The target is a type 11 methyltransferase from Alphaproteobacteria.

Target sequence: MATSPPTIFAPKRRNAVRQRMAALQGRPDAARYIADDMADDVLDRLSFLRHEPREALVVGDWTGTVPGGLRATGAQVEERDPALGTALLDEEAPYPGDDKFDFIASLGTLDTVNDLPGALVHLRRALADGGLMIASFPGAGSLPALRAIMFEADGERPSPRIHPQVDVRAGGQLLQRCGFADPVIDSHHIDVRFGSFERMIGDLREQGLTSCLARPGAPLGRTALARAQSAFDARRDADGKVTERFEILTLSGWAKPLRPPKF

Starting binder sequence: MVKLYYVVTYSEEDGKWYLGVLLEDENGEVEEIDSFEIDDEEVEELKDPEKALEFLKEFMEDLDDIELISEEEYEEYIN

Co-folded model of the target and the binder:
């Protein structure tokens, strides 16, 4: 008997966190290096694969870089987001159109859906034969320093303040089960050096990476904040900075043609 | 444009006071996005939005404005 996927994330909080990000991105110095990295990487991968989309769907690229790059080559591009703008998408429900897009990019949103396999099945159904999917998001290797800091700040009763990160080490099998051919899973790291705990958290808010768990951790008070600041200070390197790491996972796969060419 | 509200509430379960921060999106949907533990001695002071902004600046950068909502309004949003 199949069971429903567990509810890990609160969808309304997920959307609110993302809308706060969009508001904060109106500031000229707001952190955007995760989104910029993922968007640039998609365009680099398309060039490497020599895939020239004509009918594309781009989900979650609030930077506009991927849609802009695709439109510059003459592609028709639909843009969707789970929380931003007027063209909303519930990734855990059917996508607009079956067998429609020769390219789908999904950036920065699949790590906070409750039913990742279901979302990938919906995405696969929207791909036309010969179509390509590229999805990218922070992975389980992200934020080791913050996790250690928050563990110490909570004292002897740790609480979940950080998303349980998606672990896609079995992602190739997941993609195959969801109907993708030639799956590729890879990762890279972005290391960032922070001068204060407050700047570290500020970058997370500005990039929509703060908690949207269904069961959030205990609220931070001034005493826990002071402990977090001390734990941060204890981790400073010789230059007085704390290094944080983001792991960026990239999943890709193809829609296998269902019938041979007529000629 | 998003809008921020806050509420000062007591949790019987935790035995603690909290300052909750809520976001109203462009479609009028309201959701709590942050919560902070506050000391008993701060409770009445933090019902003043200017004092709440000073408190929140210890945890959040570049917060310009925030509006107090009643506990009754808060309960309507979470139910």
């Amino acid at each position: 008997m199949a069971t429903s996927p567990p509810t890990i994330f609160a969808p309304k909080r997920r959307n609110a966190v993302r809308q706060r990000m969009a508001a904060l991105q109106g500031r000229p110095d707001a952190a955007r290096y995760i989104a910029d990295d993922m968007a640039d990487d998609v365009l680099d991968r398309l060039s490497f694969l020599r895939h020239e989309p004509r009918e594309a769907l781009v989900v979650g690229d609030w930077t506009g870089t991927v849609p802009g790059g695709l439109r510059a080559t003459g592609a028709q591009v639909e843009e969707r987001d789970p929380a931003l703008g007027t063209a909303l998408l519930d990734e855990e429900a059917p996508y607009p159109g079956d067998d429609k897009f020769d390219f789908i990019a999904s950036l920065g949103t699949l790590d906070t859906v409750n039913d990742l396999p279901g979302a990938l099945v919906h995405l696969r159904r929207a791909l036309a034969d010969g179509g390509l999917m590229i999805a990218s998001f922070p992975g389980a290797g992200s934020l080791p320093a913050l996790r250690a800091i928050m563990f110490e700040a909570d004292g002897e009763r740790p609480s979940p303040r950080i998303h349980p990160q998606v672990d896609v080490r079995a992602g190739g099998q997941l993609l195959q089960r969801c109907g993708f051919a030639d799956p590729v899973i890879d990762s890279h790291h972005i290391d960032v050096r922070f001068g204060s705990f407050e700047r570290m958290i500020g970058d997370l808010r500005e990039q929509g990476l703060t908690s949207c768990l269904a069961r959030p951790g205990a609220p931070l008070g001034r005493t826990a904040l002071a402990r977090a600041q001390s734990a941060f200070d204890a981790r400073r390197d010789a230059d007085g900075k704390v290094t944080e790491r983001f792991e960026i996972l990239t999943l890709s796969g193809w829609a296998k043609p269902l019938r041979p060419p007529k000629f | 444009m998003v809008k921020l509200y806050y509420v000062v509430t007591y949790s019987e379960e935790d035995g603690k006071w909290y300052l909750g921060v809520l976001l109203e999106d462009e479609n009028g949907e309201v959701e709590e996005i942050d919560s902070f533990e506050i000391d008993d001695e701060e409770v009445e002071e933090l019902k003043d939005p200017e004092k709440a902004l000073e408190f929140l600046k210890e945890f959040m950068e570049d917060l310009d404005d925030i509006e107090l909502i009643s506990e009754e309004e808060y309960e309507e949003y979470i139910n």

Every structure and outcome described here was computed rather than measured, so each statement about binding is a prediction drawn from a modeled interface.

The first design made the mutation F55Q in the binder's second helix, where Phe55 had rested against Arg222 of the target. Think of it as a large downgrade to predicted binding. The model could no longer place the binder with confidence, so there were no new contacts to inspect. An aromatic ring offers an arginine a broad, flat surface that glutamine cannot match, and it may also have helped hold the helix against the rest of the binder. The starting sequence remained the template.

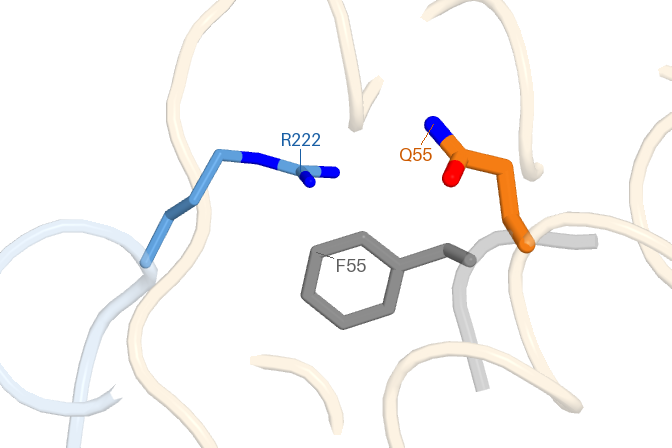
F55Q beside the target's Arg222, with the old side chain in gray, the new one in orange and target residues in blue. These views use one predicted model apiece and draw its polar contacts as dashes; the text goes by what most predictions agree on, which may be fewer bonds.

The next design combined L23F, E32K, F36Y and D62N. Leu23, on the binder's second strand, had lain against the target's Gln19 and Arg20. On the third strand, Glu32 had only grazed Arg13, and Phe36 had brushed Arg205, Pro219 and Leu220. Asp62, in a loop, had packed against Arg27 and formed a salt bridge with it. With all four in place, the modeled binder plausibly bound worse, and it was set aside.

Phe23 kept the leucine's partners, Lys32 stayed marginal, and Tyr36 hydrogen-bonded to Arg205. Asn62 made a backbone hydrogen bond to Arg27 and a hydrogen bond to Glu206, while the binder's Asp64 took over the salt bridge. These contacts did not explain the decline, and no single mutation could be blamed.

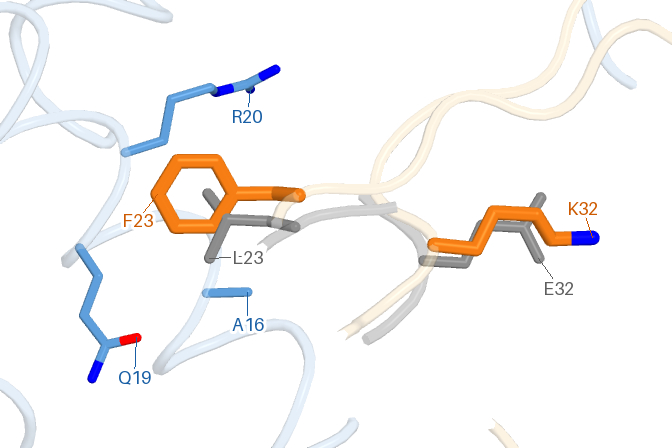
L23F and E32K, drawn with Ala16, Gln19 and Arg20 of the target.

S35H changed a third-strand serine that had sat against Pro219, in a target loop. When it was modeled, the complex was greatly destabilized, and the template stayed as it was. His35 still touched Pro219, so the contacts gave no clear cause. One possibility was that a ring was too bulky this close to where the binder's Glu37 made a backbone-to-backbone hydrogen bond with the target's Leu220.

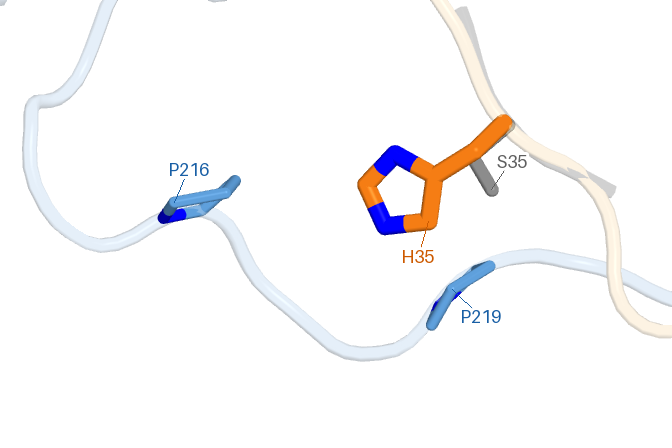
S35H, shown with the target's Pro216 and Pro219.

L23E replaced the binder leucine that had packed on Gln19 and Arg20 of a target helix. Incorporating it was predicted to reduce affinity sharply, and it was not kept. Glu23 touched only Ala16 and formed no salt bridge with Arg20. Elsewhere, the binder's Asp25 lost its packing on Gln19, Asp34 its salt bridge to Arg20, and Asp62 its packing on Arg27. The leucine had probably been covering the hydrocarbon stems of those long target side chains, a job for which a carboxylate was poorly suited.

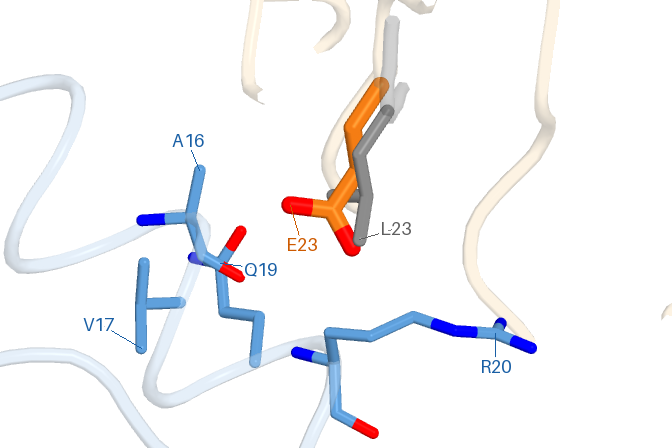
L23E, with target residues Ala16, Val17, Gln19 and Arg20.

F59T altered a well-connected residue in the binder's second helix. Phe59 had packed against the target's Leu220, Gly221, Arg222 and Leu225, and its backbone had hydrogen-bonded to Arg205. Built from the template, this variant was by far the weaker binder in the prediction and was dropped. Thr59 preserved the backbone bond but none of the packing. The binder's Glu58 also stopped packing on Arg222, and a new contact between Asp62 and the target's Leu24 did not compensate. Threonine was most likely too small to fill the space the ring had occupied.

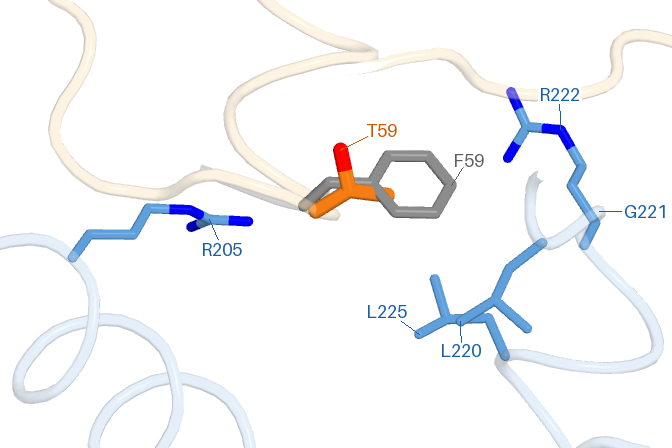
F59T among Arg205, Leu220, Gly221, Arg222 and Leu225 of the target.

F36M replaced the third-strand phenylalanine that had made only glancing contact with the target's Arg205, Pro219 and Leu220. This one is best thought of as neutral for predicted binding, and the template did not change. Met36 reached Gly221, Arg222 and Leu225. The binder also gained a salt bridge from Glu31 to Arg13, a backbone hydrogen bond from Met60 to Arg205, and packing of Glu61 on Arg20. Against that, Phe55 and Glu58 no longer packed on Arg222, nor Asp25 on Gln19. The flexible methionine seemed to have redistributed the contacts without a net gain.

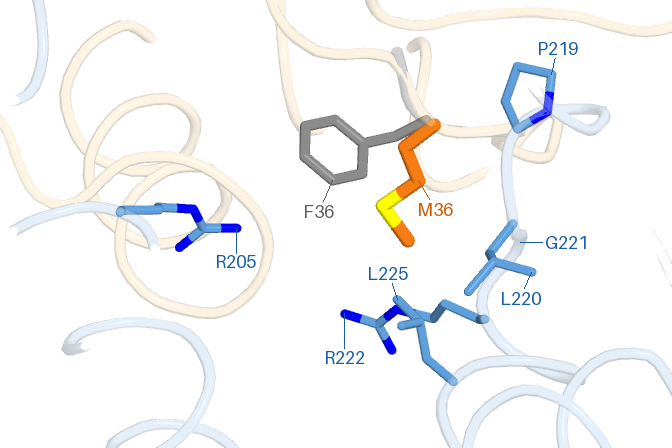
F36M, drawn with the target's Arg205, Pro219, Leu220, Gly221, Arg222 and Leu225.

D34M and M60A came together. Asp34, on the third strand, had formed a salt bridge with the target's Arg20, and Met60, in the loop after the second helix, had leaned on Arg205. Carrying both, the binder was expected to bind much worse, and the pair was discarded. No reliable arrangement of the complex emerged. Removing a countercharge from one arginine and side-chain support from another could each have been costly, but their effects could not be separated.

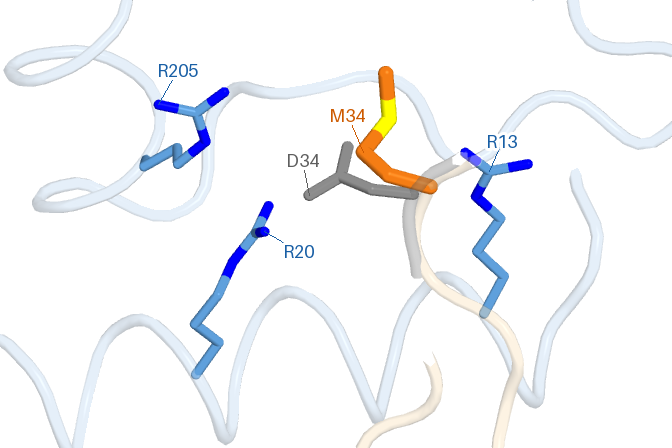
D34M, with the variant laid onto the earlier design's pose beside the target's Arg13, Arg20 and Arg205.

F36Y was then tried alone, again replacing the ring that had skimmed the target's Arg205, Pro219 and Leu220. In the model the complex was stabilized, and this design became the template. Tyr36 hydrogen-bonded to Arg205, with no other change in contacts. The added hydroxyl probably gave the arginine a polar partner while the ring kept its place, a combination methionine could not offer. The result also suggested that the decline in the earlier four-mutation design had involved its other changes.

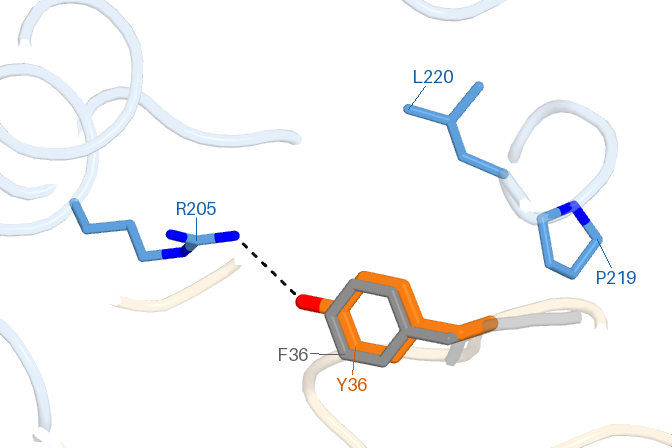
F36Y, shown with Arg205, Pro219 and Leu220 of the target.

The following design carried L23M, I33F, S35T and Y36P, all in the binder's sheet. In the template, Leu23 and Ile33 had both packed on the target's Ala16 and Arg20, Ser35 had touched Pro219, and Tyr36 had bonded to Arg205. Together the mutations were predicted to lower affinity severely, and none was retained. The binder found no convincing position on the target. Proline was a natural suspect, since it removed the hydroxyl and lacks the backbone NH a strand uses for pairing, but the other three changes could also have contributed.

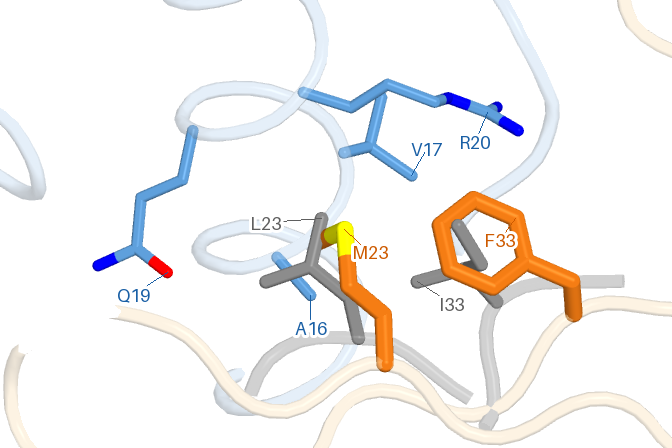
I33F and L23M, with the variant superimposed on the earlier design's pose near the target's Ala16, Val17, Gln19 and Arg20.

I33L was paired with L63H. The binder's Ile33 had sat against Ala16 and Arg20 of the target, while Leu63, in a loop, had hardly reached Arg27. Compared with the template it came from, this variant was a far weaker predicted binder and was left behind. Its placement was too uncertain to read contacts from. Leucine favors strands less than isoleucine does, and histidine might have disturbed packing within the binder, so either could have been responsible.

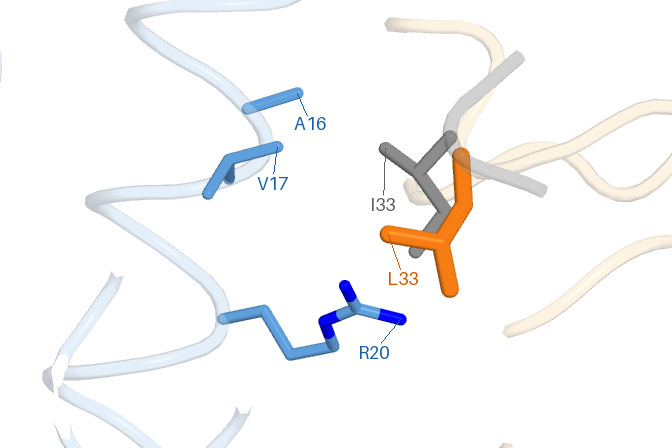
I33L, overlaid on the earlier design's pose with the target's Ala16, Val17 and Arg20.

E42R reversed a charge in the binder's first helix, where Glu42 had formed a salt bridge with the target's Arg222. It amounted to a major downgrade in predicted binding and was not adopted. The model settled on no dependable complex. The simplest reading was electrostatic: an attractive pair had been replaced by two positive charges, on a target surface already rich in arginine.

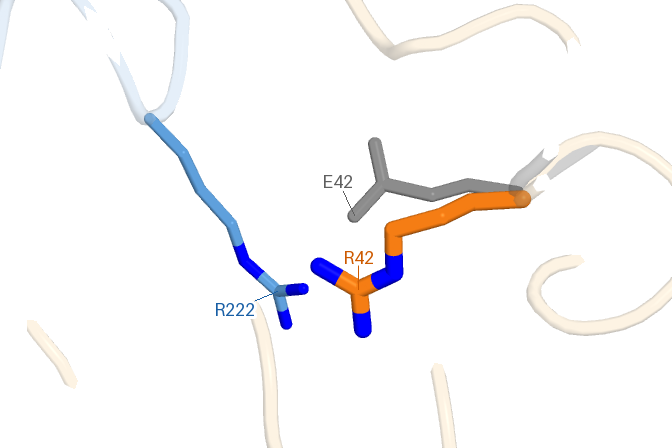
E42R, placed on the earlier design's pose next to the target's Arg222.

M60D and I78M were introduced together. The binder's Met60 had packed on the target's Arg205, whereas Ile78, in the third helix, had made no lasting contact with the target. With these in place, the binder plausibly bound better in the model, and it became the new template.

Asp60 kept the packing on Arg205 and added a salt bridge to it, while Met78 remained out of contact. The binder's Asp62 gained a salt bridge to Arg199, and Tyr36 lost its hydrogen bond to Arg205. The arginine had apparently traded a neutral partner for a charged one. That made M60D the likelier source of the gain, although it was never tested alone.

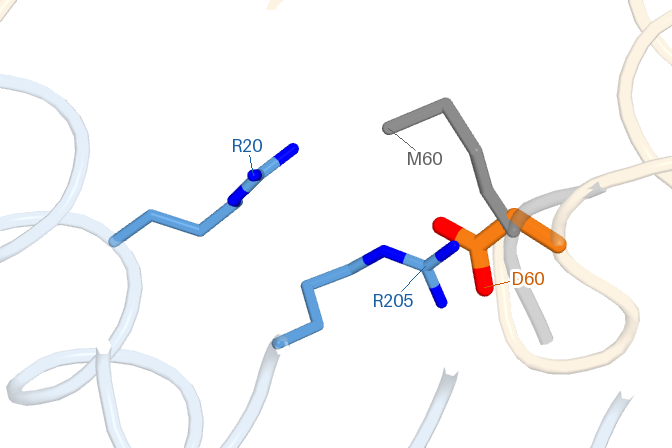
M60D, drawn with Arg20 and Arg205 of the target.

Another design brought together L4F, G20P, E58L and D62N. The binder's Leu4 and Gly20, on the first and second strands, had had no steady hold on the target. Glu58 had packed on Arg222 and formed a salt bridge with it. Asp62 had made a backbone hydrogen bond to Arg27 and a salt bridge to Arg199, but had also sat near the like charge of the target's Glu206. Modeling showed a stabilized complex, and all four mutations passed into the template.

Phe4 now packed on the target's Arg20, while Pro20 stayed clear of the interface. Leu58 only brushed Glu198, Arg222 and Leu225, but the binder's Glu42 added packing on Arg222. Asn62 gave up the salt bridge, kept the backbone bond, packed on Arg27 and hydrogen-bonded to Glu206. The new aromatic contact and the relief of charge repulsion were both reasonable explanations. Neither was isolated, and D62N had also appeared in an earlier design that fared worse.

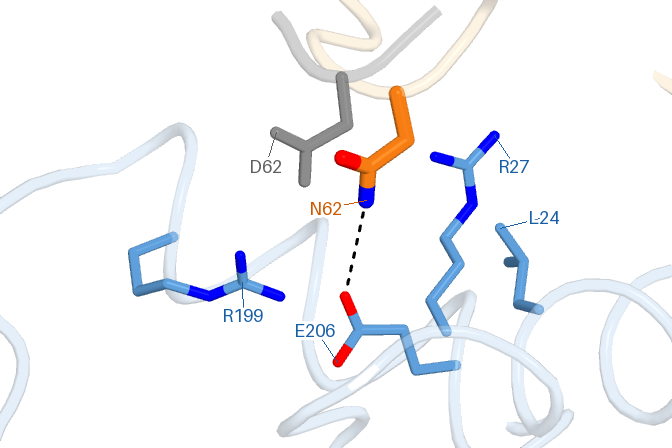
D62N, with the target's Leu24, Arg27, Arg199 and Glu206.

I33D put an acid on the third strand, where the binder's Ile33 had packed on the target's Ala16 and Arg20. Incorporating it was predicted to reduce affinity, so the template was retained. Asp33 still packed on Arg20, formed a salt bridge with it and made a backbone hydrogen bond to Arg13, but it no longer touched Ala16. The polar gains probably did not repay the loss of a nonpolar, strand-favoring side chain, particularly as the binder's Asp34 already supplied Arg20 with a countercharge.

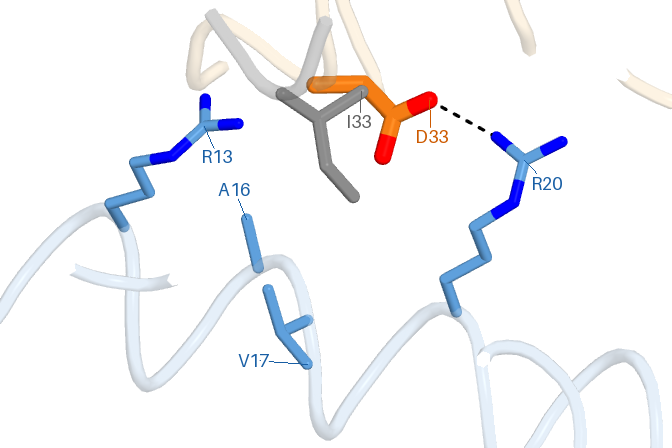
I33D beside Arg13, Ala16, Val17 and Arg20 of the target.

The best design overall was therefore the one carrying L4F, G20P, F36Y, E58L, M60D, D62N and I78M. It was predicted to bind far better than the starting sequence, with a confidently modeled interface.

Final binder sequence: MVKFYYVVTYSEEDGKWYLPVLLEDENGEVEEIDSYEIDDEEVEELKDPEKALEFLKLFDENLDDIELISEEEYEEYMN

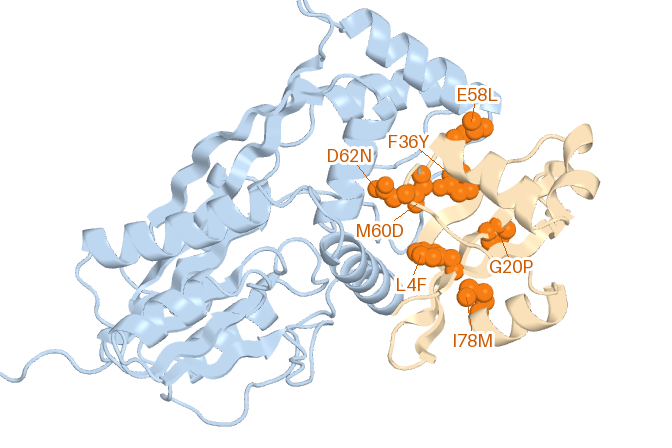
The whole final complex, with the target in pale blue, the binder in pale orange and the side chains that differ from the start as orange spheres.

Taken together, the predictions favored a binder that met this target's arginines with both nonpolar packing and well-placed acids. Against the target helix bearing Ala16 and Arg20, they favored the hydrophobic Leu23 and Ile33, with Phe4 and the Asp34 salt bridge alongside in the best design. Along the target's Pro219 to Leu225, they favored a small residue at binder position 35, beside the Glu37 backbone bond, together with aromatic rings at 55 and 59 and an acid at 42 facing Arg222. The target's Arg205 suited a polar partner, first Tyr36 and later Asp60. Between Arg27 and Glu206, the best design used a neutral Asn62 and left the salt bridge to Asp64.

The changes to avoid, on these predictions, were smaller polar replacements for Phe55 or Phe59, a bulky ring at 35, a positive charge at 42, and acids at the packing positions 23 and 33, however close an arginine lay.